# Reading a Nanobody Interface on a DUF2922 Domain

The target is a bacterial protein containing a DUF2922 domain. The binder is a nanobody, a single antibody domain that reaches its target mainly through three loops, CDR1, CDR2 and CDR3.

Target sequence: MEKTLELIFTKSDGAKKTLSIADPREGLTLADAKTAADKIIAANVLTSGGLELTEFTEARIKTVTIDVLA
Starting binder: QVQLVESGGGSVQAGGSLRLSCVASGDTSSISVMGWFRQAPGKEREGVAALITSDGTTYYADSVKGRFTVSLDNAKNTVYLQMNSLKPEDTALYYCAAITIRFAGSRPLRIDPYWGQGTQVTVSA

The two are predicted to dock like this:
């Protein structure tokens, strides 16, 4: 299984911005996802006026399983 | 509904130091990030420093690393910017910003910026 934490934001122009973090730790909670979102927002302060993100729409774990058929 | 009041600006000679303060009031529990921005005449506003309120993690623009320090006094809801080794190019109007996100309730969660009125910093050669 491959797991990815995806953080989904809305930008000021209405487009979505998805940030992906590979191999999230087990037991990751919504509070942990908020901590990650805070880091993204803080880093964004230092770029392009710092206010491009207007909403935090979703935090999710994407799991990909590949079953090879014989 | 966050109000921000900056203070501590002024005039200094190059090599000098200043400490800016920003007092937050209102719904301060929703503040996720406190930041400092600056805008010099004829230039775009730029981010200078940011602080994550939950764990104290700080970020700095390359132009100020090693010279500026952002810090937070949670008991007073006050963020500080200590500016050392000031240069004439640091001359600008400095703004405090608070970026709120409410993680409870219905999605999507709004990210709302709040701004102070700014405090002037002037560094003479």
């Amino acid at each position: 299984m491959e797991k990815t934490l995806e953080l989904i934001f809305t930008k000021s122009d209405g487009a979505k911005k998805t940030l992906s973090i590979a191999d999230p730790r087990e037991g990751l909670t919504l509070a942990d996802a908020k901590t990650a979102a805070d880091k993204i927002i803080a880093a964004n302060v230092l770029t392009s006026g710092g206010l491009e993100l207007t909403e935090f729409t979703e935090a999710r774990i994407k799991t990909v399983t590949i079953d090879v058929l014989a | 509904q966050v109000q921000l009041v900056e203070s501590g600006g002024g005039s200094v000679q190059a090599g000098g130091s200043l400490r800016l303060s920003c007092v937050a009031s209102g719904d301060t529990s929703s503040i996720s990030v406190m930041g400092w921005f600056r805008q010099a005449p004829g230039k775009e506003r730029e981010g200078v420093a940011a602080l994550i309120t939950s764990d104290g993690t700080t970020y700095y623009a390359d132009s100020v690393k090693g010279r500026f320090t952002v810090s937070l006094d949670n008991a007073k809801n006050t963020v500080y910017l200590q500016m050392n080794s000031l240069k004439p190019e640091d001359t600008a109007l400095y703004y405090c910003a608070a970026i709120t996100i409410r993680f409870a309730g219905s999605r999507p969660l709004r990210i709302d910026p709040y701004w102070g009125q700014g405090t002037q910093v002037t560094v003479s050669a």

Both chains are numbered sequentially from the first residue shown. Nothing here was made or tested in a laboratory: the structures and the effects on binding are all computed.

## The site

The target offers three kinds of surface. Its helices present Leu30, Lys34, Asp38, Ala42, Val45 and Leu46, a mostly greasy face with two opposite charges. A loop follows, with Gly49, Gly50, Leu51 and Leu53, and then a strand running through Thr54, Glu55, Phe56 and Thr57.

In the starting model, the binder's CDR1 and CDR2 lie over the helices. CDR3 covers the loop and strand, where binder residues Leu109 and Ile111 form backbone hydrogen bonds with the target's Phe56 and Thr54. Each round below swaps one or more binder residues and is compared with the running best.

## CDR3 along the strand

Round 1 makes one swap in CDR3, L109F. Applied to this binder, L109F is predicted to be beneficial for binding the target. Leu109 lies against the target's Phe56 and shares a backbone hydrogen bond with it; Phe109 keeps both contacts. Nearby, the binder's Arg107 now reaches the target's Thr57. The likely gain is the larger, aromatic side chain set against another aromatic. L109F is carried forward.

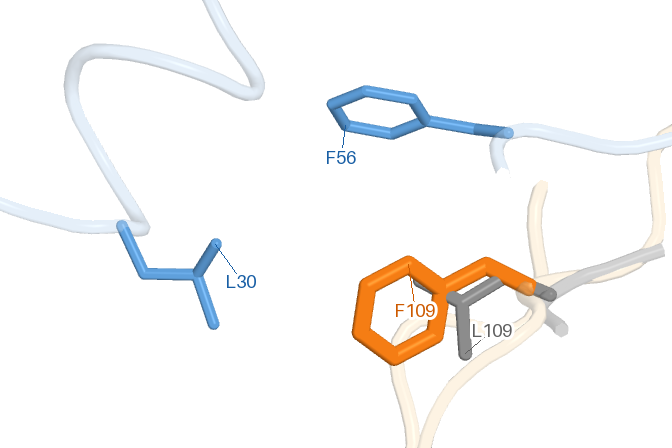
L109F in close-up, with the old side chain gray, the new one orange, and the target's Leu30 and Phe56 blue. In every panel, a dashed line is a polar contact in that particular model; a bond that most other predictions lack is treated as absent in the text.

Round 2 combines three CDR3 swaps: R107Y, I111T and P113F. With them, the predicted hold of the binder on the target loosens greatly. Before, Arg107 touches the target's Thr57 and Glu58, Pro113 rests on Leu51, and Ile111 spans Phe9, Ile41 and the stretch from Leu53 to Phe56. Afterward the model settles on no reliable interface. Threonine is smaller and more polar than isoleucine, which may suit this greasy patch poorly, but the three effects cannot be separated. The running best stands.

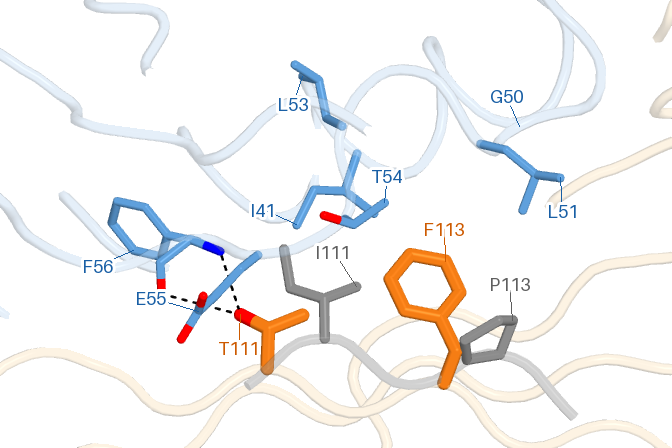
I111T and P113F in close-up, with the target's Ile41, Gly50, Leu51, Leu53, Thr54, Glu55 and Phe56.

Round 3 pairs S54R in CDR2 with F103P and R107E in CDR3. The predicted outcome of the trio is a large loss of binding to the target. Ser54 only grazes the target's Asp38, while Phe103 covers Leu30, Lys34 and Phe56, and Arg107 sits by Thr57 and Glu58. No dependable arrangement replaces these contacts. One plausible cost is R107E, which would put a negative charge near the target's Glu58, though no single swap can be blamed. The running best is unchanged.

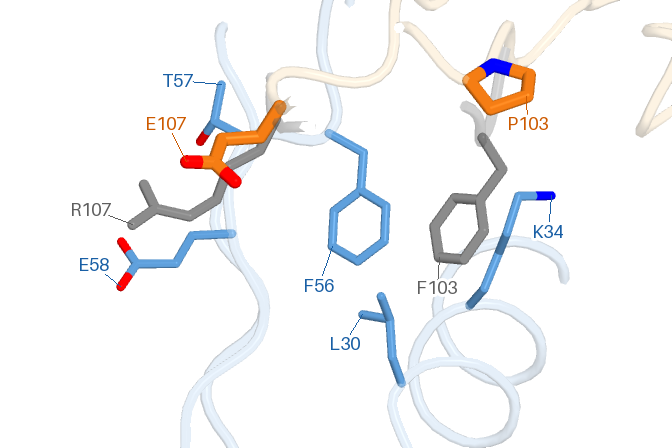
F103P and R107E in close-up, with the target's Leu30, Lys34, Phe56, Thr57 and Glu58.

## CDR1 and CDR2 over the helices

Round 4 makes a single swap in CDR1, S32D. As a variant of the running best, S32D is predicted to be a much weaker binder of the target. Ser32 lightly touches the target's Lys34 and Asp38, one positive and one negative. Aspartate could attract the first but should repel the second. The model finds no trustworthy interface, so the contacts cannot show which effect matters. S32D is not kept.

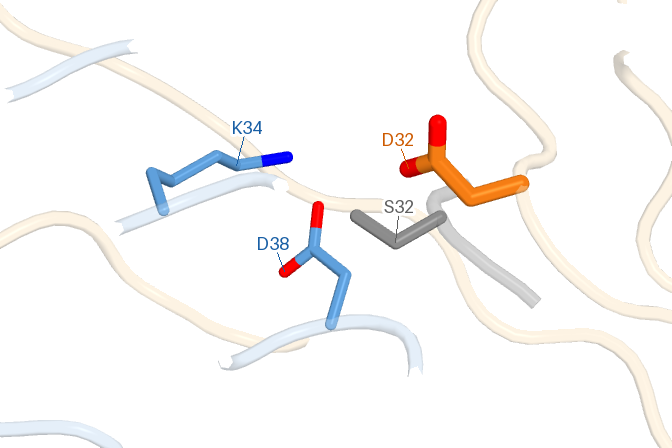
S32D in close-up, with the target's Lys34 and Asp38.

Round 5 joins A50F and Y59R in CDR2 with P108E in CDR3. As for this trio, the binder ends up binding far worse, by prediction. Ala50 rests on the target's Val45, Tyr59 on Ala42 and Leu46, and Pro108 on Glu55 and Thr57. None of this survives in a confident model. Glu108 would face the like charge of the target's Glu55, a possible part of the loss, but the swaps were not tried apart. The running best stands.

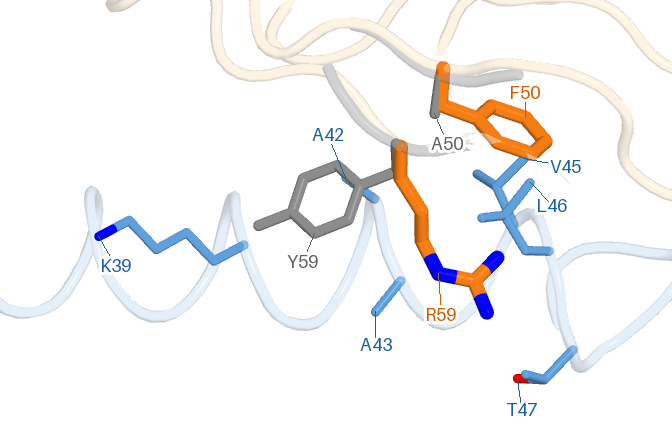
A50F and Y59R laid onto the earlier design's pose, with the target's Lys39, Ala42, Ala43, Val45, Leu46 and Thr47.

## The span of CDR3

Round 6 makes three CDR3 swaps: I101V, F103P and P113D. Applied to this binder, they are together predicted to be beneficial for binding the target. Val101 rests on the target's Lys34, where Ile101 had only brushed Lys34, Asp38 and Ile41. Pro103 gives up Phe103's contacts with Leu30, Lys34 and Phe56, while Asp113 stays against Leu51 as Pro113 did.

Elsewhere, the binder's Phe109 adds Leu30 and Lys34, and the side chain of Arg45 hydrogen-bonds to the backbone of Gly49. Ile99 loses Ile41, and Pro108 loses Glu55. Phe109 may be taking over surface that Phe103 vacates. All three swaps are carried forward, with the credit shared.

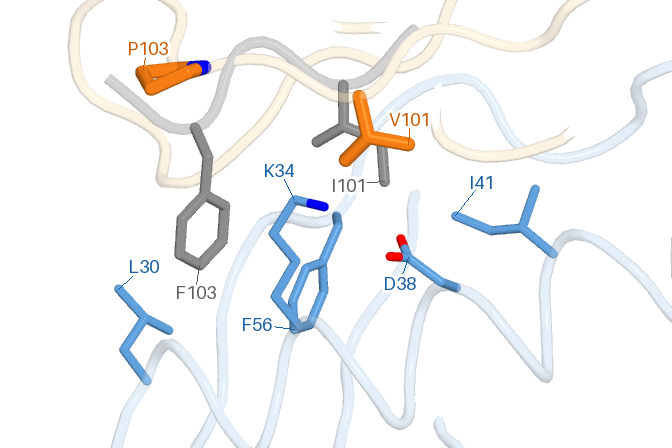
I101V and F103P in close-up, with the target's Leu30, Lys34, Asp38, Ile41 and Phe56.

## Where CDR1 and CDR3 work together

Round 7 combines S32D in CDR1 with I99F and R110E in CDR3. With these swaps, the predicted hold of the binder on the target loosens greatly. Asp32 replaces Ser32's hydrogen bond to the target's Lys34 with a salt bridge, but sits close to Asp38. Phe99 keeps Ile99's contact with Leu51 and adds Val45. Arg110 had lightly touched Thr54 and Glu55; Glu110 now brings a like charge near Glu55, a likely but unproven source of the loss. None of the three is kept.

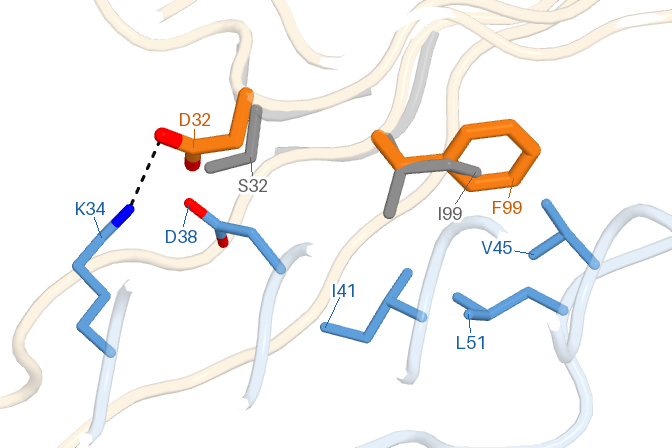
S32D and I99F in close-up, with the target's Lys34, Asp38, Ile41, Val45 and Leu51.

Round 8 makes three swaps in CDR3: I99V, P108E and F109L. The predicted outcome is a large loss of binding to the target. The loop meets a different stretch of the target. Leu109 trades its backbone hydrogen bond with Phe56 for one with Ala59, and touches Leu30, Ala33, Lys34 and Ala59. Glu108 leaves Thr57 for Arg60, and Val99 leaves Leu51 for Ile41 and Leu53. The binder's Ser32 gains a hydrogen bond to Asp38. Losing the aromatic contact with Phe56 may contribute, but the swaps remain entangled. The running best stands.

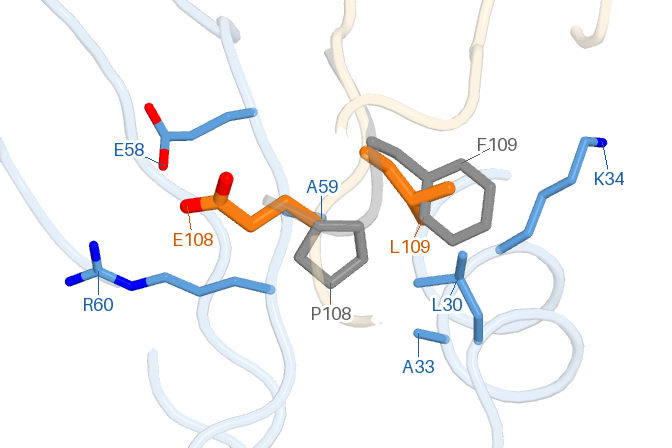
F109L and P108E, with the old binder laid onto the new pose and the target's Leu30, Ala33, Lys34, Glu58, Ala59 and Arg60.

Round 9 makes one CDR3 swap, I99E. As a variant of the running best, I99E is predicted to be a much weaker binder of the target. Ile99 lies on the target's Leu51, and with glutamate there the model no longer yields a reliable interface. A charged side chain probably fits badly against this greasy surface, and here the loss belongs to one swap. I99E is dropped.

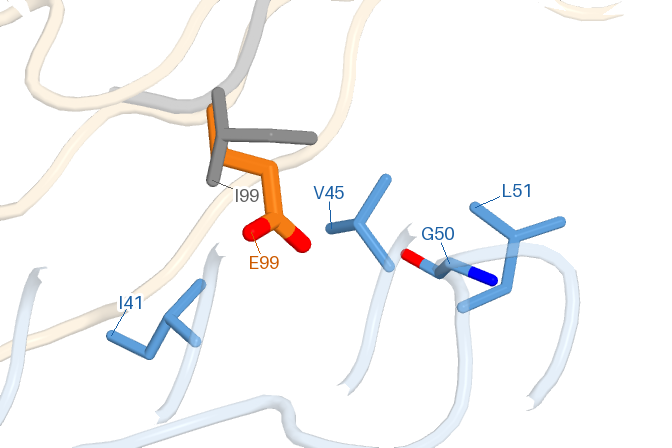
I99E in close-up, with the target's Ile41, Val45, Gly50 and Leu51.

Round 10 combines S32D in CDR1 with P108R and F109L in CDR3. As for this trio, the binder ends up binding far worse, by prediction. Yet Leu109 keeps Phe109's partners, Leu30, Lys34 and Phe56, along with the backbone hydrogen bond. Arg108 stays on Thr57, and Asp32 pairs with Lys34 while crowding Asp38.

The binder's Ala50 gains Ala42, and Tyr59 gains Ala43 and Leu46; Arg45 loses its bond to Gly49, and Ile52 loses Asp38. These modest exchanges do not explain so large a drop. The running best is unchanged.

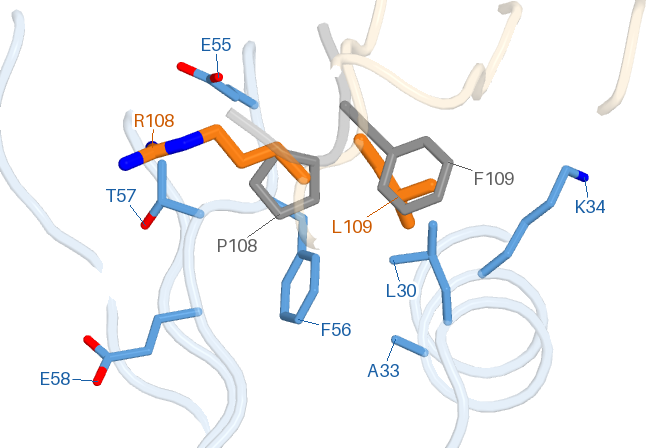
F109L and P108R in close-up, with the target's Leu30, Ala33, Lys34, Glu55, Phe56, Thr57 and Glu58.

Round 11 tries S32D alone on the current background. Applied to this binder, S32D is predicted to be detrimental to binding the target, by a plain margin. Ser32's hydrogen bond to the target's Lys34 becomes a salt bridge, and the binder's Ile99 gains Ile41. Against that, Asp32 lies near the like charge of Asp38, which may offset the attraction. S32D is again set aside.

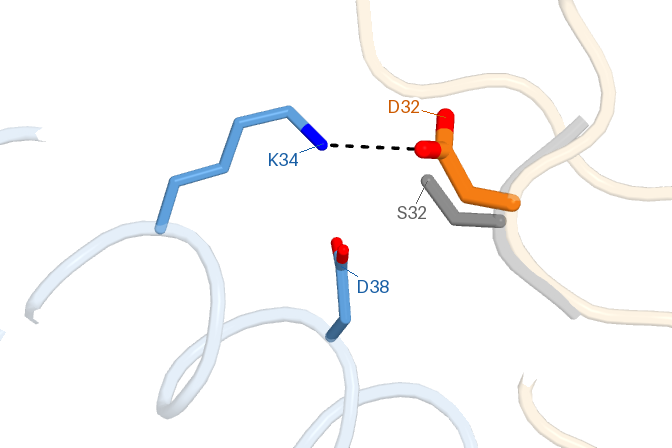
S32D in close-up on the current background, with the target's Lys34 and Asp38.

Round 12 makes three CDR3 swaps: P108R, F109L and D113I. With them, the predicted hold of the binder on the target loosens greatly. Leu109 retains only Lys34, losing Leu30, Phe56 and the backbone hydrogen bond. Arg108 finds no lasting partner in place of Thr57, while Ile113 remains on Leu51. The smaller, nonaromatic Leu109 may anchor the loop less well, though the trio hides each contribution. Nothing is carried forward.

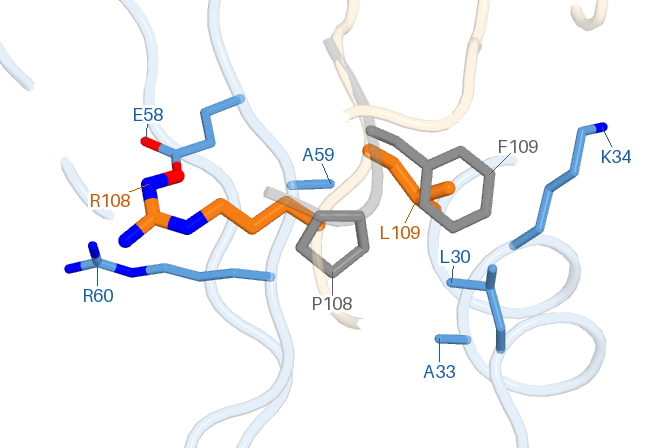
F109L and P108R, with the old binder laid onto the new pose and the target's Leu30, Ala33, Lys34, Glu58, Ala59 and Arg60.

Round 13 takes one swap from each loop: S32D, Y59F and F109Y. The predicted outcome is a large loss of binding to the target. At the start of the round, Ser32 bonds to the target's Lys34, Tyr59 rests on Ala42, and Phe109 covers Leu30, Lys34 and Phe56. The new model offers no dependable contacts to compare. Tyrosine's added hydroxyl may be unwelcome at 109, but that swap is not isolated. The running best stands.

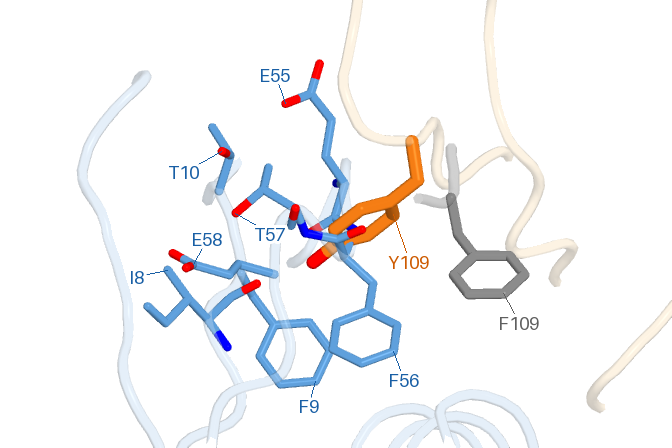
F109Y laid onto the earlier design's pose, with the target's Ile8, Phe9, Thr10, Glu55, Phe56, Thr57 and Glu58.

## Charge and aromatic contacts across the loops

Round 14 combines S32D in CDR1 with I99F and P108R in CDR3. As a variant of the running best, this trio is predicted to be a stronger binder of the target. Asp32 forms a salt bridge with the target's Lys34, still near Asp38. Phe99 covers Val45 as well as Leu51, and Arg108 keeps Thr57 while forming a salt bridge with Glu55.

The binder's Gly47 also gains a backbone hydrogen bond with Leu46, although Ile52 loses Asp38. Added opposite-charge pairs and a broader aromatic contact plausibly help together. All three swaps are carried forward.

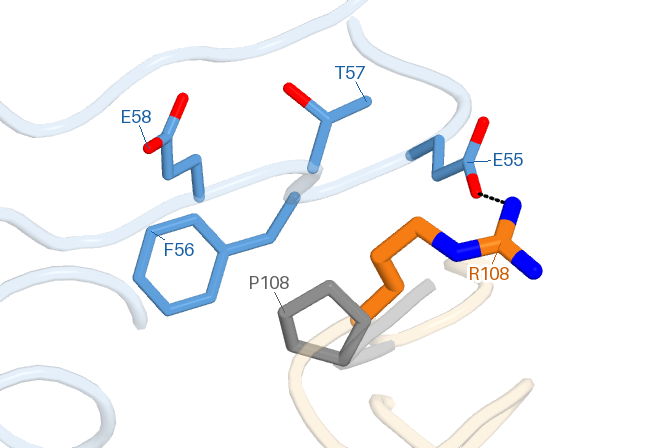
P108R in close-up, with the target's Glu55, Phe56, Thr57 and Glu58.

Round 15 makes three CDR3 swaps: F99I, F109L and D112K. As for this trio, the binder ends up binding far worse, by prediction. Ile99 exchanges the target's Val45 for Ile41 and keeps Leu51. Leu109 retains all of Phe109's partners, and Lys112, like Asp112, just grazes Leu51.

The binder's Phe37, Ala50 and Tyr59 gain Gly50, Ala42 and Leu46 respectively, but Gly47 loses its bond to Leu46. Giving up two aromatic side chains may matter more than these lists suggest. The running best stands.

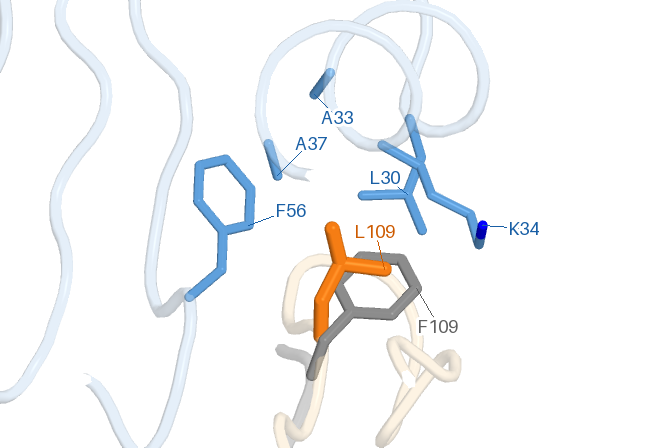
F109L in close-up, with the target's Leu30, Ala33, Lys34, Ala37 and Phe56.

Round 16 makes one CDR3 swap, R102P. Applied to this binder, R102P is predicted to be neutral for binding the target. Arg102 has no lasting contact, and Pro102 lightly meets the target's Lys34 and Phe56. Around it, Asp32 and Ile52 gain contact with Asp38, and the backbone of Val101 hydrogen-bonds to Lys34. In exchange, Arg108 loses both Glu55 and Thr57, and Phe109 loses Leu30. These changes may roughly cancel. R102P is not carried forward.

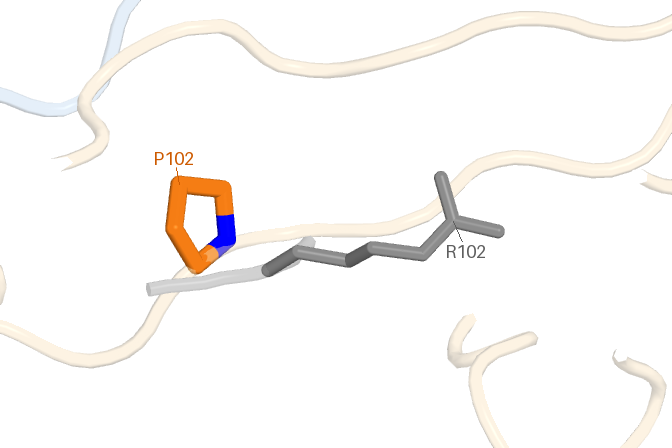
R102P in close-up, where no target residue is close enough to be drawn.

Round 17 combines D32I in CDR1, D55Y in CDR2 and F109M in CDR3. With these swaps, the predicted hold of the binder on the target loosens greatly. Ile32 touches the target's Asp38 and Ile41 but gives up the salt bridge with Lys34, a plausible cost. Met109 keeps Phe56 and its backbone bond but loses Leu30 and Lys34.

Tyr55, where Asp55 had brushed Lys39, gains a hydrogen bond and contact with Thr35. Ile52 gains Asp38, and Gly47 loses Leu46. The running best is unchanged.

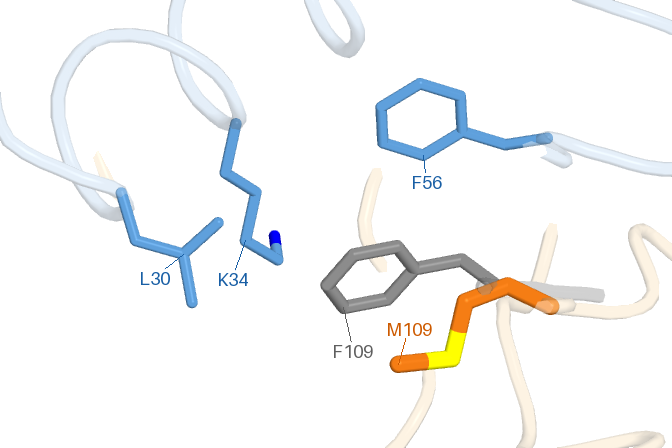
F109M in close-up, with the target's Leu30, Lys34 and Phe56.

## CDR2 beside Ala42 and Leu46

Round 18 makes one CDR2 swap, A50R. The predicted outcome of A50R is a large loss of binding to the target. Ala50 lightly touches the target's Ala42 and Leu46; with arginine there, no reliable interface emerges. A long, charged side chain probably suits this small, nonpolar pocket of contacts poorly. A50R is dropped.

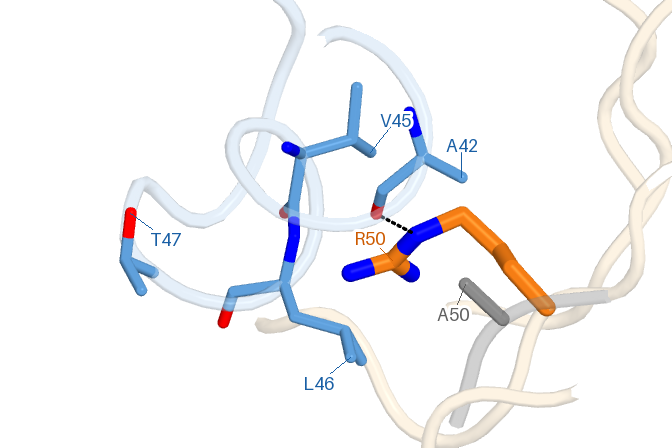
A50R in close-up, with the target's Ala42, Val45, Leu46 and Thr47.

## The finished binder

The overall best is the design from round 14. It carries S32D, I99F, I101V, F103P, P108R, L109F and P113D, and is predicted to bind far better than the starting binder, through a confidently modelled interface.

Final binder: QVQLVESGGGSVQAGGSLRLSCVASGDTSSIDVMGWFRQAPGKEREGVAALITSDGTTYYADSVKGRFTVSLDNAKNTVYLQMNSLKPEDTALYYCAAFTVRPAGSRRFRIDDYWGQGTQVTVSA

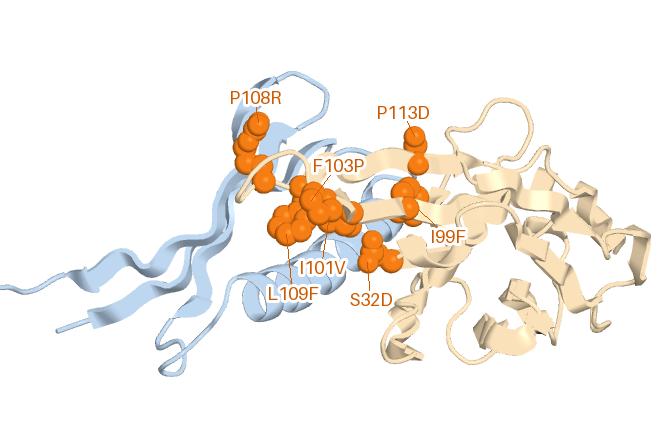
The whole final complex, with the target pale blue, the binder pale orange, and the side chains that differ from the start shown as orange spheres.

## What this target wants from a binder

The predictions favor an aromatic, nonpolar anchor at 109, facing the target's Leu30, Lys34 and Phe56. Phenylalanine beat leucine directly; leucine, methionine and tyrosine later appeared only in losing combinations. Position 99 favors a greasy side chain against Leu51. Glutamate failed there alone, while phenylalanine, which also reaches Val45, appeared in both a losing and a winning trio.

Ile111 is worth keeping for its broad nonpolar contact and its backbone bond with Thr54, though its one replacement was tried in company. At position 50, small and nonpolar is the safer choice: arginine failed alone, and phenylalanine failed within a trio.

Charge needs context. Asp32 can pair with Lys34 but lies near Asp38; it lost when tried alone and was kept only alongside Phe99 and Arg108. Arg108 can pair with Glu55, yet it also appeared in losing trios, and round 16 lost that pair without a predicted penalty. Negative charge facing Glu55 or Glu58 is best avoided, although those swaps were never isolated. Position 102 appears tolerant, at least of proline.